Interviewer: The target is an Actinomycetes protein with an Activator of Hsp90 ATPase homologue 1/2-like C-terminal domain. Its sequence is: MSTDVRLEHGPEGPVLHFTRRYPHSVERVWAALTEPERMSRWFPCEVEADLRVGGLITFRFGADDVDTAEITELDPPRVLAFTWGGEHLRWTVTPDGDGCVLRLENPVADPGWTANTAAGWDRCLHALAADLDGEELPDRTGPDEALTAHYREVLGPHPLPSPPGRG

The starting nanobody is: QVQLVESGGGLVQAGGSLRLSCAASGFTSRFNSMRWYRQAPGKEREWVAAITMSRGSTYYADSVKGRFTISRDNAKNTVYLQMNSLKPEDTAVYYCNVRVRGPGFYAEDYWGQGTQVTVSA

Structure prediction before any mutation:
């Protein structure tokens, strides 16, 4: 399975661009992208959402590990944008014949995490594809060091600390 | 360089109160939450409380609900833990934690040095 990931070097730092073509309708992909029960299947956490501009998406990894994102743009079934950890993510879904194209734009606030960010989204987008196809979801427990090393090579070197293991 | 410095620990009688502080430096706008953990001698580190950076939502372990309050001062990048109705079982080293999590779902934990809280019977 080919991953269409592009790194843009902009004036405000690196921006990752992910592109996935799906044989599924815009509406079906949009539902998987935005409905919290659906997001919970391909995100590695439980998701709750107040789906409106200014609403919060809550990511629950455990009792001690809850994150939130704030929705900044919502134009169903085409655009969802939100801030997370100081990064502003933008998802778009556009028609492409009988299917659609899903795009993610992720500015990377810390260039040292670029490869890790790319690997993490690659795993999530594989899980999304499996969910849309009605297939068994891939195991995403723990970091994928081989995939991260792949992206470190493909996207070019950055001054990186080795990320610690997740506990 | 990220640093977390705890203060405010000490010795207190059961039923008393303490307020812990954790000053964060070297962080940009890229952390998601601040947390307190504690570790008693011979036990594993356990979570106590968390506060989110976006809206200031607060979360507590069951053992401290109603007694402890986490808060933050965004202007000072400081988190507080107000501990009331202290019990001997609250005796522990208290650690501040910042967890930075990127959208790729990778996370990095940063820990302070800890501050001792001792609650006498």
């Amino acid at each position: 399975m080919s991953t269409d990931v592009r790194l843009e070097h902009g004036p405000e730092g690196p921006v990752l661009h992910f592109t996935r073509r799906y044989p599924h309708s815009v509406e079906r992909v949009w539902a998987a992208l935005t409905e919290p029960e659906r997001m919970s299947r391909w995100f590695p956490c439980e998701v709750e959402a107040d789906l409106r501009v200014g609403g919060l998406i809550t990511f629950r990894f455990g009792a001690d590990d809850v994150d939130t994102a704030e929705i900044t743009e919502l134009d169903p079934p085409r655009v969802l944008a939100f801030t997370w950890g100081g990064e502003h993510l933008r998802w778009t879904v556009t028609p492409d014949g009988d299917g659609c194209v899903l795009r993610l734009e992720n500015p990377v606030a810390d260039p040292g995490w670029t490869a890790n960010t790319a690997a993490g989204w690659d795993r999530c987008l594989h899980a999304l594809a499996a969910d849309l196809d009605g297939e068994e979801l891939p195991d995403r427990t723990g970091p994928d060091e081989a995939l991260t090393a792949h992206y470190r090579e493909v996207l070019g070197p950055h001054p990186l600390p080795s990320p610690p293991g997740r506990g | 360089q990220v640093q977390l410095v705890e203060s405010g620990g000490g010795l207190v009688q059961a039923g008393g109160s303490l307020r812990l502080s954790c000053a964060a430096s070297g962080f940009t706008s890229r952390f998601n939450s601040m947390r307190w953990y504690r570790q008693a001698p011979g036990k594993e580190r356990e979570w106590v409380a968390a506060i989110t950076m976006s809206r200031g939502s607060t979360y507590y372990a069951d053992s401290v609900k109603g007694r402890f309050t986490i808060s933050r001062d965004n202007a000072k990048n400081t988190v507080y833990l107000q501990m009331n109705s202290l019990k001997p079982e609250d005796t522990a080293v208290y650690y501040c934690n910042v967890r930075v999590r990127g959208p790729g779902f990778y996370a990095e934990d940063y820990w302070g040095q800890g501050t001792q809280v001792t609650v006498s019977a």

Where does it sit?

Designer: Its CDR1 and CDR2 loops lie along the target's acidic Asp64 to Thr68 stretch and nearby Glu87, while CDR3 reaches an aromatic pocket lined by the target's Phe61, Trp84 and Trp121. Numbering is sequential along each chain. All structures and outcomes here are computed predictions, unverified by measurement.

Interviewer: We begin with Asn32Lys, Ser54Ile and Glu108Ala. Asn32 hydrogen-bonds to the target's Asp67 and Gly85, Ser54 to its Thr68, and Glu108 rests on its Trp113 and Pro164. Is the combination favourable?

Designer: It is predicted to be unfavourable, with no reliable pose. Lost hydrogen bonds may contribute, but no single mutation can be blamed.

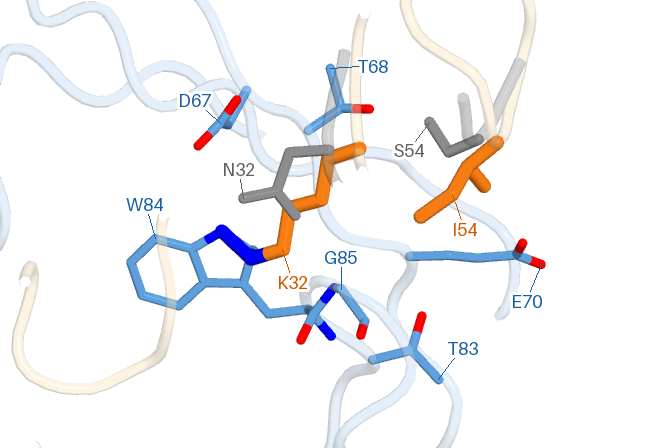
Asn32Lys and Ser54Ile near Asp67, Thr68 and Gly85, with old side chains gray, new ones orange and target residues blue. These views use one predicted model apiece and draw its polar contacts as dashes; a bond that most other predictions lack is treated as absent in the text.

Interviewer: Arg99Gly replaces a CDR3 arginine that forms a salt bridge with the target's Asp65. Should affinity increase?

Designer: No, a decrease is expected, and the placement becomes uncertain. Glycine offers no charge to that aspartate and may also loosen the loop.

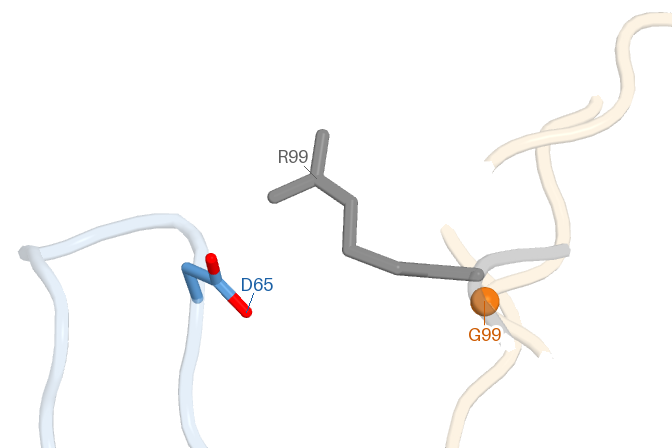
Arg99Gly laid onto the earlier pose, beside the target's Asp65.

Interviewer: Next come Arg35Tyr, Arg55Ser and Tyr106Phe. Arg35 holds the target's Asp64 backbone and Asp65, Arg55 its Gly54 and Leu56, and Tyr106 lies against its Trp113, Asn116, Gly120 and Pro143. Good or bad for binding?

Designer: Bad, the model suggests, and no convincing complex emerges. Removing arginines facing an acidic surface is a plausible cause.

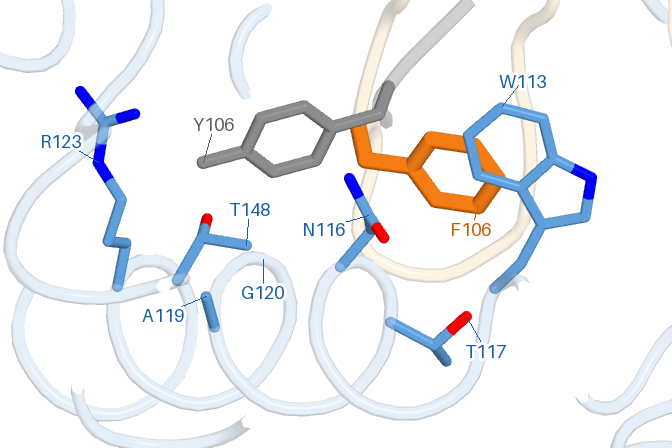
Tyr106Phe near the target's Trp113, Asn116 and Gly120.

Interviewer: Take Gly102His, Phe105Ile and Ala107Asp, all in CDR3. Gly102 grazes the target's Trp84, Phe105 fills the aromatic pocket, and Ala107 has no lasting contact. Would this beat the current lead?

Designer: Probably not; it is predicted to fall short, without a dependable pose. Isoleucine may fill the pocket poorly, though the other mutations could matter as much.

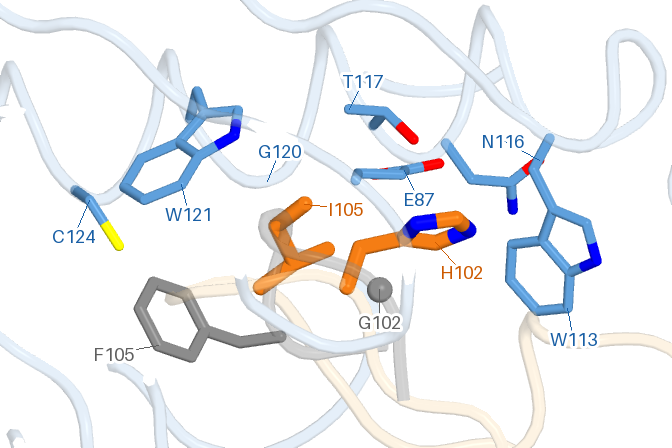
Phe105Ile and Gly102His near the target's Trp113, Trp121 and Cys124.

Interviewer: Now Arg30Ile joins Arg35Tyr and Tyr106Phe. Arg30, in CDR1, pairs with the target's Glu87; the others touch the acidic stretch and the Trp113 region as before. How would the interaction change?

Designer: It would likely weaken, again with no settled pose. Salt bridges are given up, but Tyr106Phe accompanies Arg35Tyr both times, so their effects stay entangled.

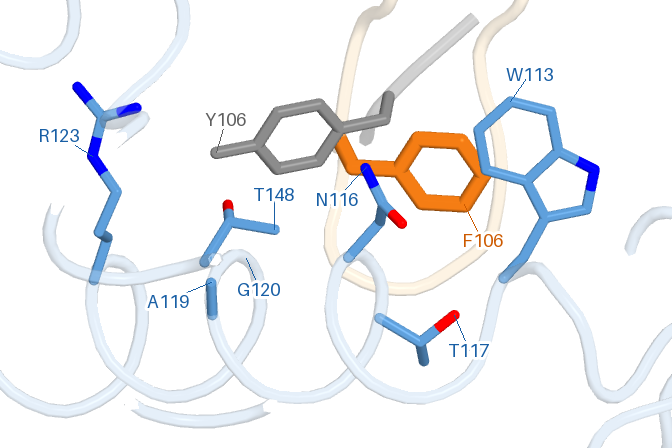
Tyr106Phe beside the target's Trp113, Asn116 and Arg123.

Interviewer: Asn32Met alone replaces the CDR1 side chain that hydrogen-bonds to the target's Asp67 and Gly85 backbone. Is that favourable?

Designer: Yes, it is predicted to be, and it becomes the current lead. Met32 finds no steady partner, while the binder's Phe31 settles against the target's Gly85. The benefit may be indirect; the contacts don't fully explain it.

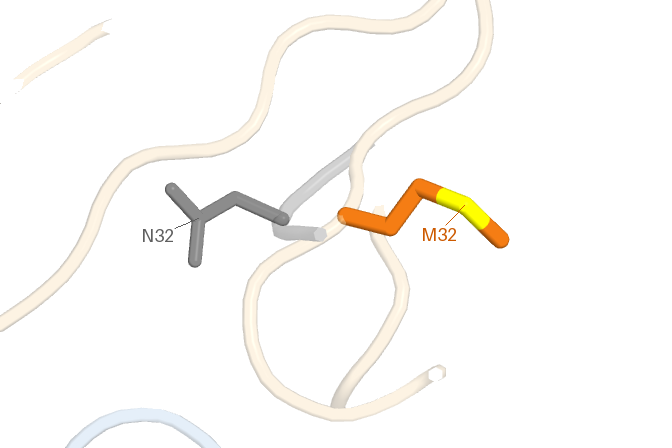
Asn32Met, with the old binder laid onto the new pose and no target residue close enough to draw.

Interviewer: Arg99Asn puts a neutral polar group in place of the salt bridge to the target's Asp65. Do you expect higher affinity?

Designer: I expect lower. Asn99 loses touch with the target, the binder shifts, and its Arg35 and Tyr37 lose their hydrogen bonds to the target's Asp64. As with glycine, this suggests the long, positive side chain anchors the acidic stretch.

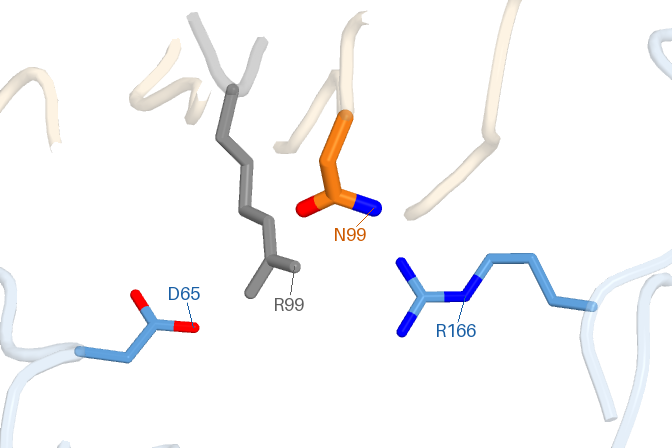
Arg99Asn with the target's Asp65 and Arg166.

Interviewer: Gly26Thr changes a residue at the start of CDR1 with no steady target contact. Good or bad?

Designer: Very bad in the prediction, with no trustworthy pose. Contacts don't account for it. Glycine permits backbone angles other residues resist, and the loop may need them.

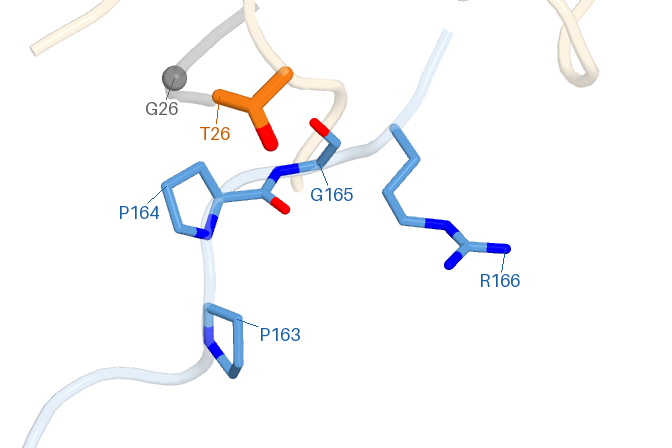
Gly26Thr laid onto the earlier pose, near the target's Pro163 to Arg166.

Interviewer: Consider Arg35Asn, Arg101Asn and Tyr106Ala. Both arginines pair with the target's Asp65, Arg101 also leans on its Phe61, and Tyr106 covers its Trp113, Asn116 and Thr117. Would that outdo the current lead?

Designer: It is predicted to fall far short, with no clear docking. Charge pairing and aromatic packing disappear together, and either loss could be responsible.

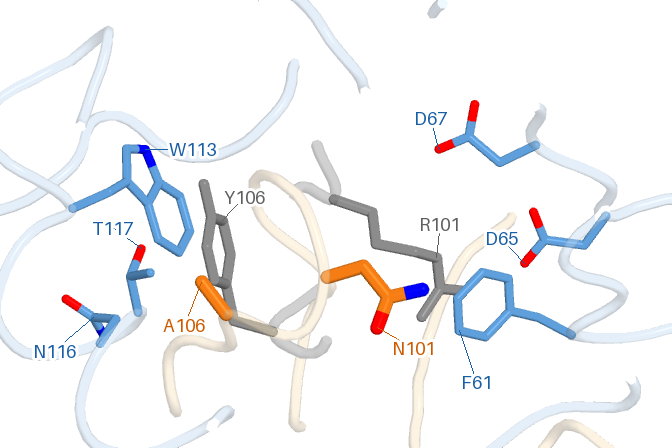
Tyr106Ala and Arg101Asn near the target's Phe61, Asp65 and Trp113.

Interviewer: Gly26Leu returns to the glycine without a target partner. How would it change the interaction?

Designer: It is predicted to weaken it greatly. Leu26 gains no stable contact, and the binder's Phe31 leaves the target's Gly85. With threonine also costly, the loop probably depends on glycine itself.

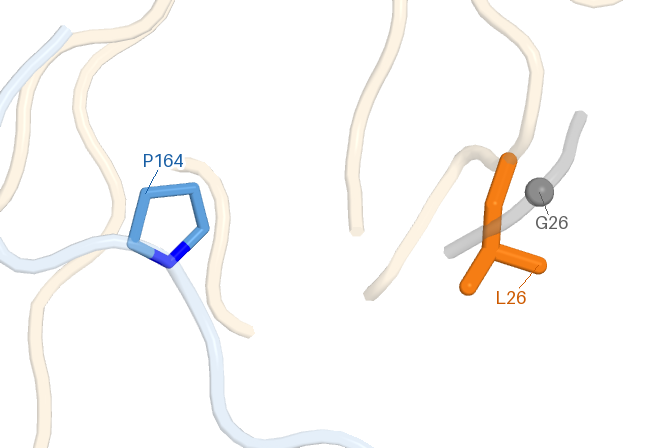
Gly26Leu near the target's Pro164.

Interviewer: Gly102Leu replaces the CDR3 glycine that only brushes the target's Trp84. Is it favourable?

Designer: Yes, by the prediction, and it is carried forward. Leu102 packs against the target's Trp113 and Asn116, probably covering surface that glycine leaves bare. The pose shifts: the binder's Pro103 gains the target's Thr117 and Gly120, while its Phe105 leaves Trp84 and Trp121 in the pocket.

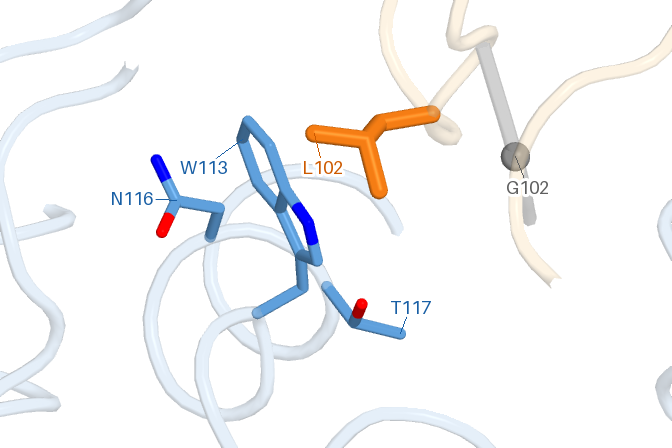
Gly102Leu with the target's Trp113, Asn116 and Thr117.

Interviewer: Thr52Met lengthens a CDR2 residue in faint contact with the target's Val66 and Asp67. Should affinity rise?

Designer: No, a large drop is expected. Met52 packs on Asp67, but the binder's Ser54 loses its hydrogen bond to the target's Thr68, and its Trp47 leaves the target's Ala63. The extra bulk may prop the surfaces apart.

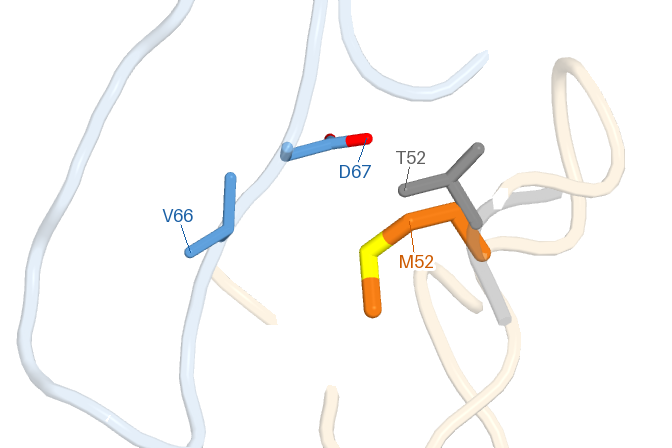
Thr52Met beside the target's Val66 and Asp67.

Interviewer: Tyr106Trp enlarges the ring now lying on the target's Trp113 and Pro143. Good or bad?

Designer: Bad, as modelled. Trp106 keeps Pro143 but loses Trp113, although the binder's Thr28 gains a hydrogen bond to the target's Asp110. The larger ring seems to fit less well in this arrangement of CDR3.

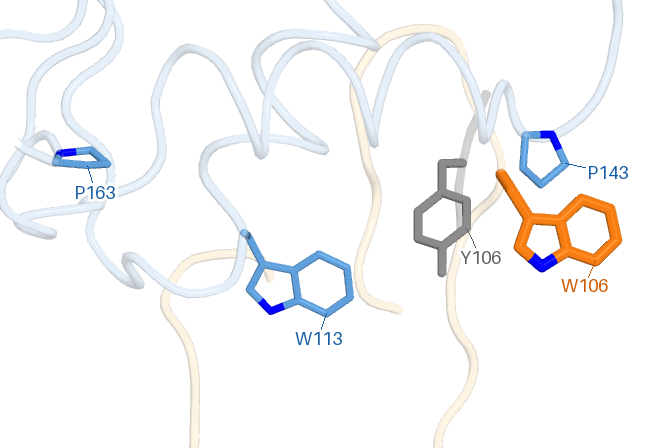
Tyr106Trp near the target's Trp113, Pro143 and Pro163.

Interviewer: Tyr59Lys replaces a CDR2 ring resting on the target's Val66. Would it beat the current lead?

Designer: It is expected to trail far behind. Lys59 only skims the target's Ala63, and the binder's Ser54 and Arg55 lose their respective holds on the target's Thr68 and Leu56. Lysine probably covers valine poorly, and the target's nearby Arg60 may repel it.

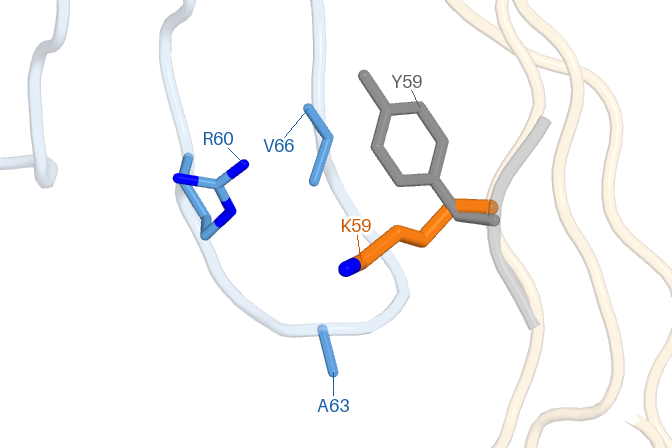
Tyr59Lys near the target's Arg60, Ala63 and Val66.

Interviewer: Arg30Ser shortens the residue that pairs with the target's Glu87 and packs on its Trp113. What happens to the interaction?

Designer: The model predicts it weakens. Ser30 just reaches the target's Gly85, the pose moves, and the binder's Arg55 loses a salt bridge to the target's Glu70. Arginine's reach and charge probably help hold the binder's orientation.

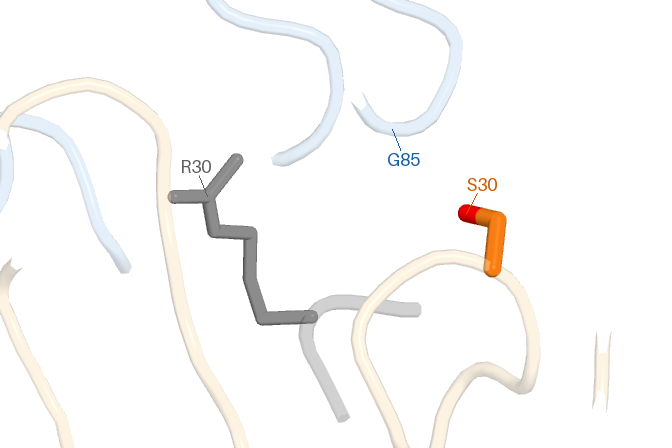
Arg30Ser near the target's Gly85, with the old binder laid onto the new pose.

Interviewer: Glu108Tyr changes a CDR3 residue that by now hardly meets the target's Pro164. Is that favourable?

Designer: Yes, it is predicted to help, and it joins the current lead. Tyr108 packs against the target's Trp113, Asn116 and Pro143 and hydrogen-bonds to Asn116. The binder's Gly104 also gains backbone hydrogen bonds, though its Ser54 loses the bond to the target's Thr68. A ring likely suits this tryptophan and proline surface better than a carboxylate.

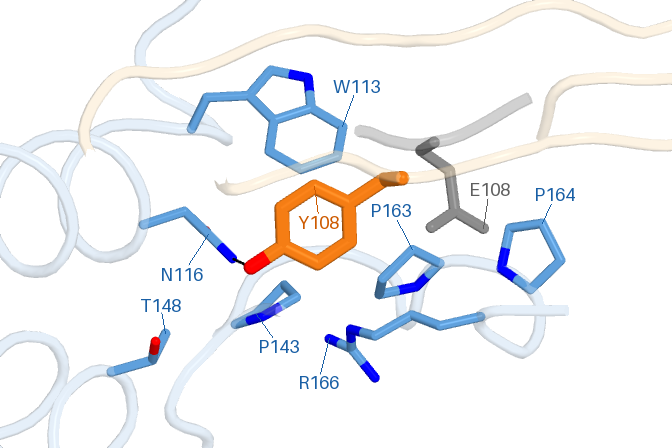
Glu108Tyr with the target's Trp113, Asn116, Pro143 and Pro164.

Interviewer: Now Met32Asn, Ser54Val and Tyr106Trp together. Met32 has no steady partner, Ser54 grazes the target's Asp67, and Tyr106 lies along its Ala119, Gly120, Arg123, Pro143 and Asp144. Is higher affinity expected?

Designer: Yes, and all three carry forward. Asn32 regains its hydrogen bond to the target's Asp67. Val54 packs along the target's Thr68 to Glu70, bonding to Thr68 through its backbone, and Trp106 covers the target's Ala119, Gly120, Gly142 and Pro143.

Earlier, methionine outdid asparagine at 32 and tyrosine outdid tryptophan at 106. Valine may supply the gain, or the remodelled CDR3 may change those preferences; this round cannot say which.

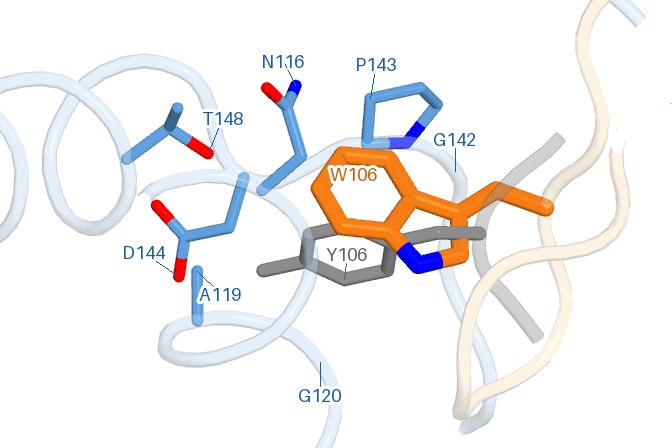
Tyr106Trp near the target's Ala119, Gly120, Gly142 and Pro143.

Interviewer: Tyr59Leu swaps the ring on the target's Val66 for a branched side chain. Good or bad?

Designer: Neither; the prediction is about even, so Tyr59 stays. Leu59 keeps Val66 and also touches the target's Asp64. Set beside lysine, this suggests nonpolar cover matters more than the ring.

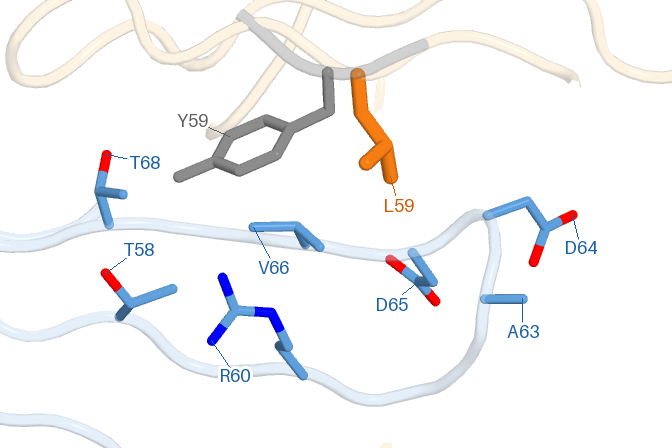
Tyr59Leu near the target's Asp64 and Val66.

Interviewer: Which design comes out best overall?

Designer: The one carrying Ser54Val, Gly102Leu, Tyr106Trp and Glu108Tyr, with Asn32 restored. It has a confidently modelled interface and is predicted to bind far better than the start. Its sequence is: QVQLVESGGGLVQAGGSLRLSCAASGFTSRFNSMRWYRQAPGKEREWVAAITMVRGSTYYADSVKGRFTISRDNAKNTVYLQMNSLKPEDTAVYYCNVRVRLPGFWAYDYWGQGTQVTVSA

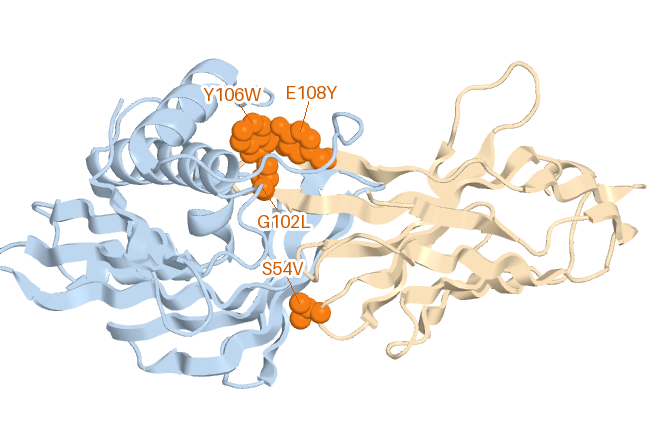
The whole final complex, with the target pale blue, the binder pale orange and side chains that differ from the start as orange spheres.

Interviewer: What does this target want from a binder?

Designer: The predictions favour arginines facing its acidic residues: the binder's Arg30 at Glu87, Arg55 at Glu70, and Arg35, Arg99 and Arg101 around Asp65. Only Arg30 and Arg99 have support from single mutations.

They also favour large nonpolar or aromatic side chains in CDR3. The binder's Leu102 and Tyr108 cover the target's Trp113, with Pro103 against Trp84 and Trp121, Phe105 against Phe61, and Trp106 against Pro143. In CDR2, they favour a compact residue at 52 and nonpolar cover at 59, with valine at 54 supported only in combination.

They argue against replacing Gly26, stripping those arginines, crowding position 52 or putting lysine at 59. The best choices at 32 and 106 may depend on the surrounding design.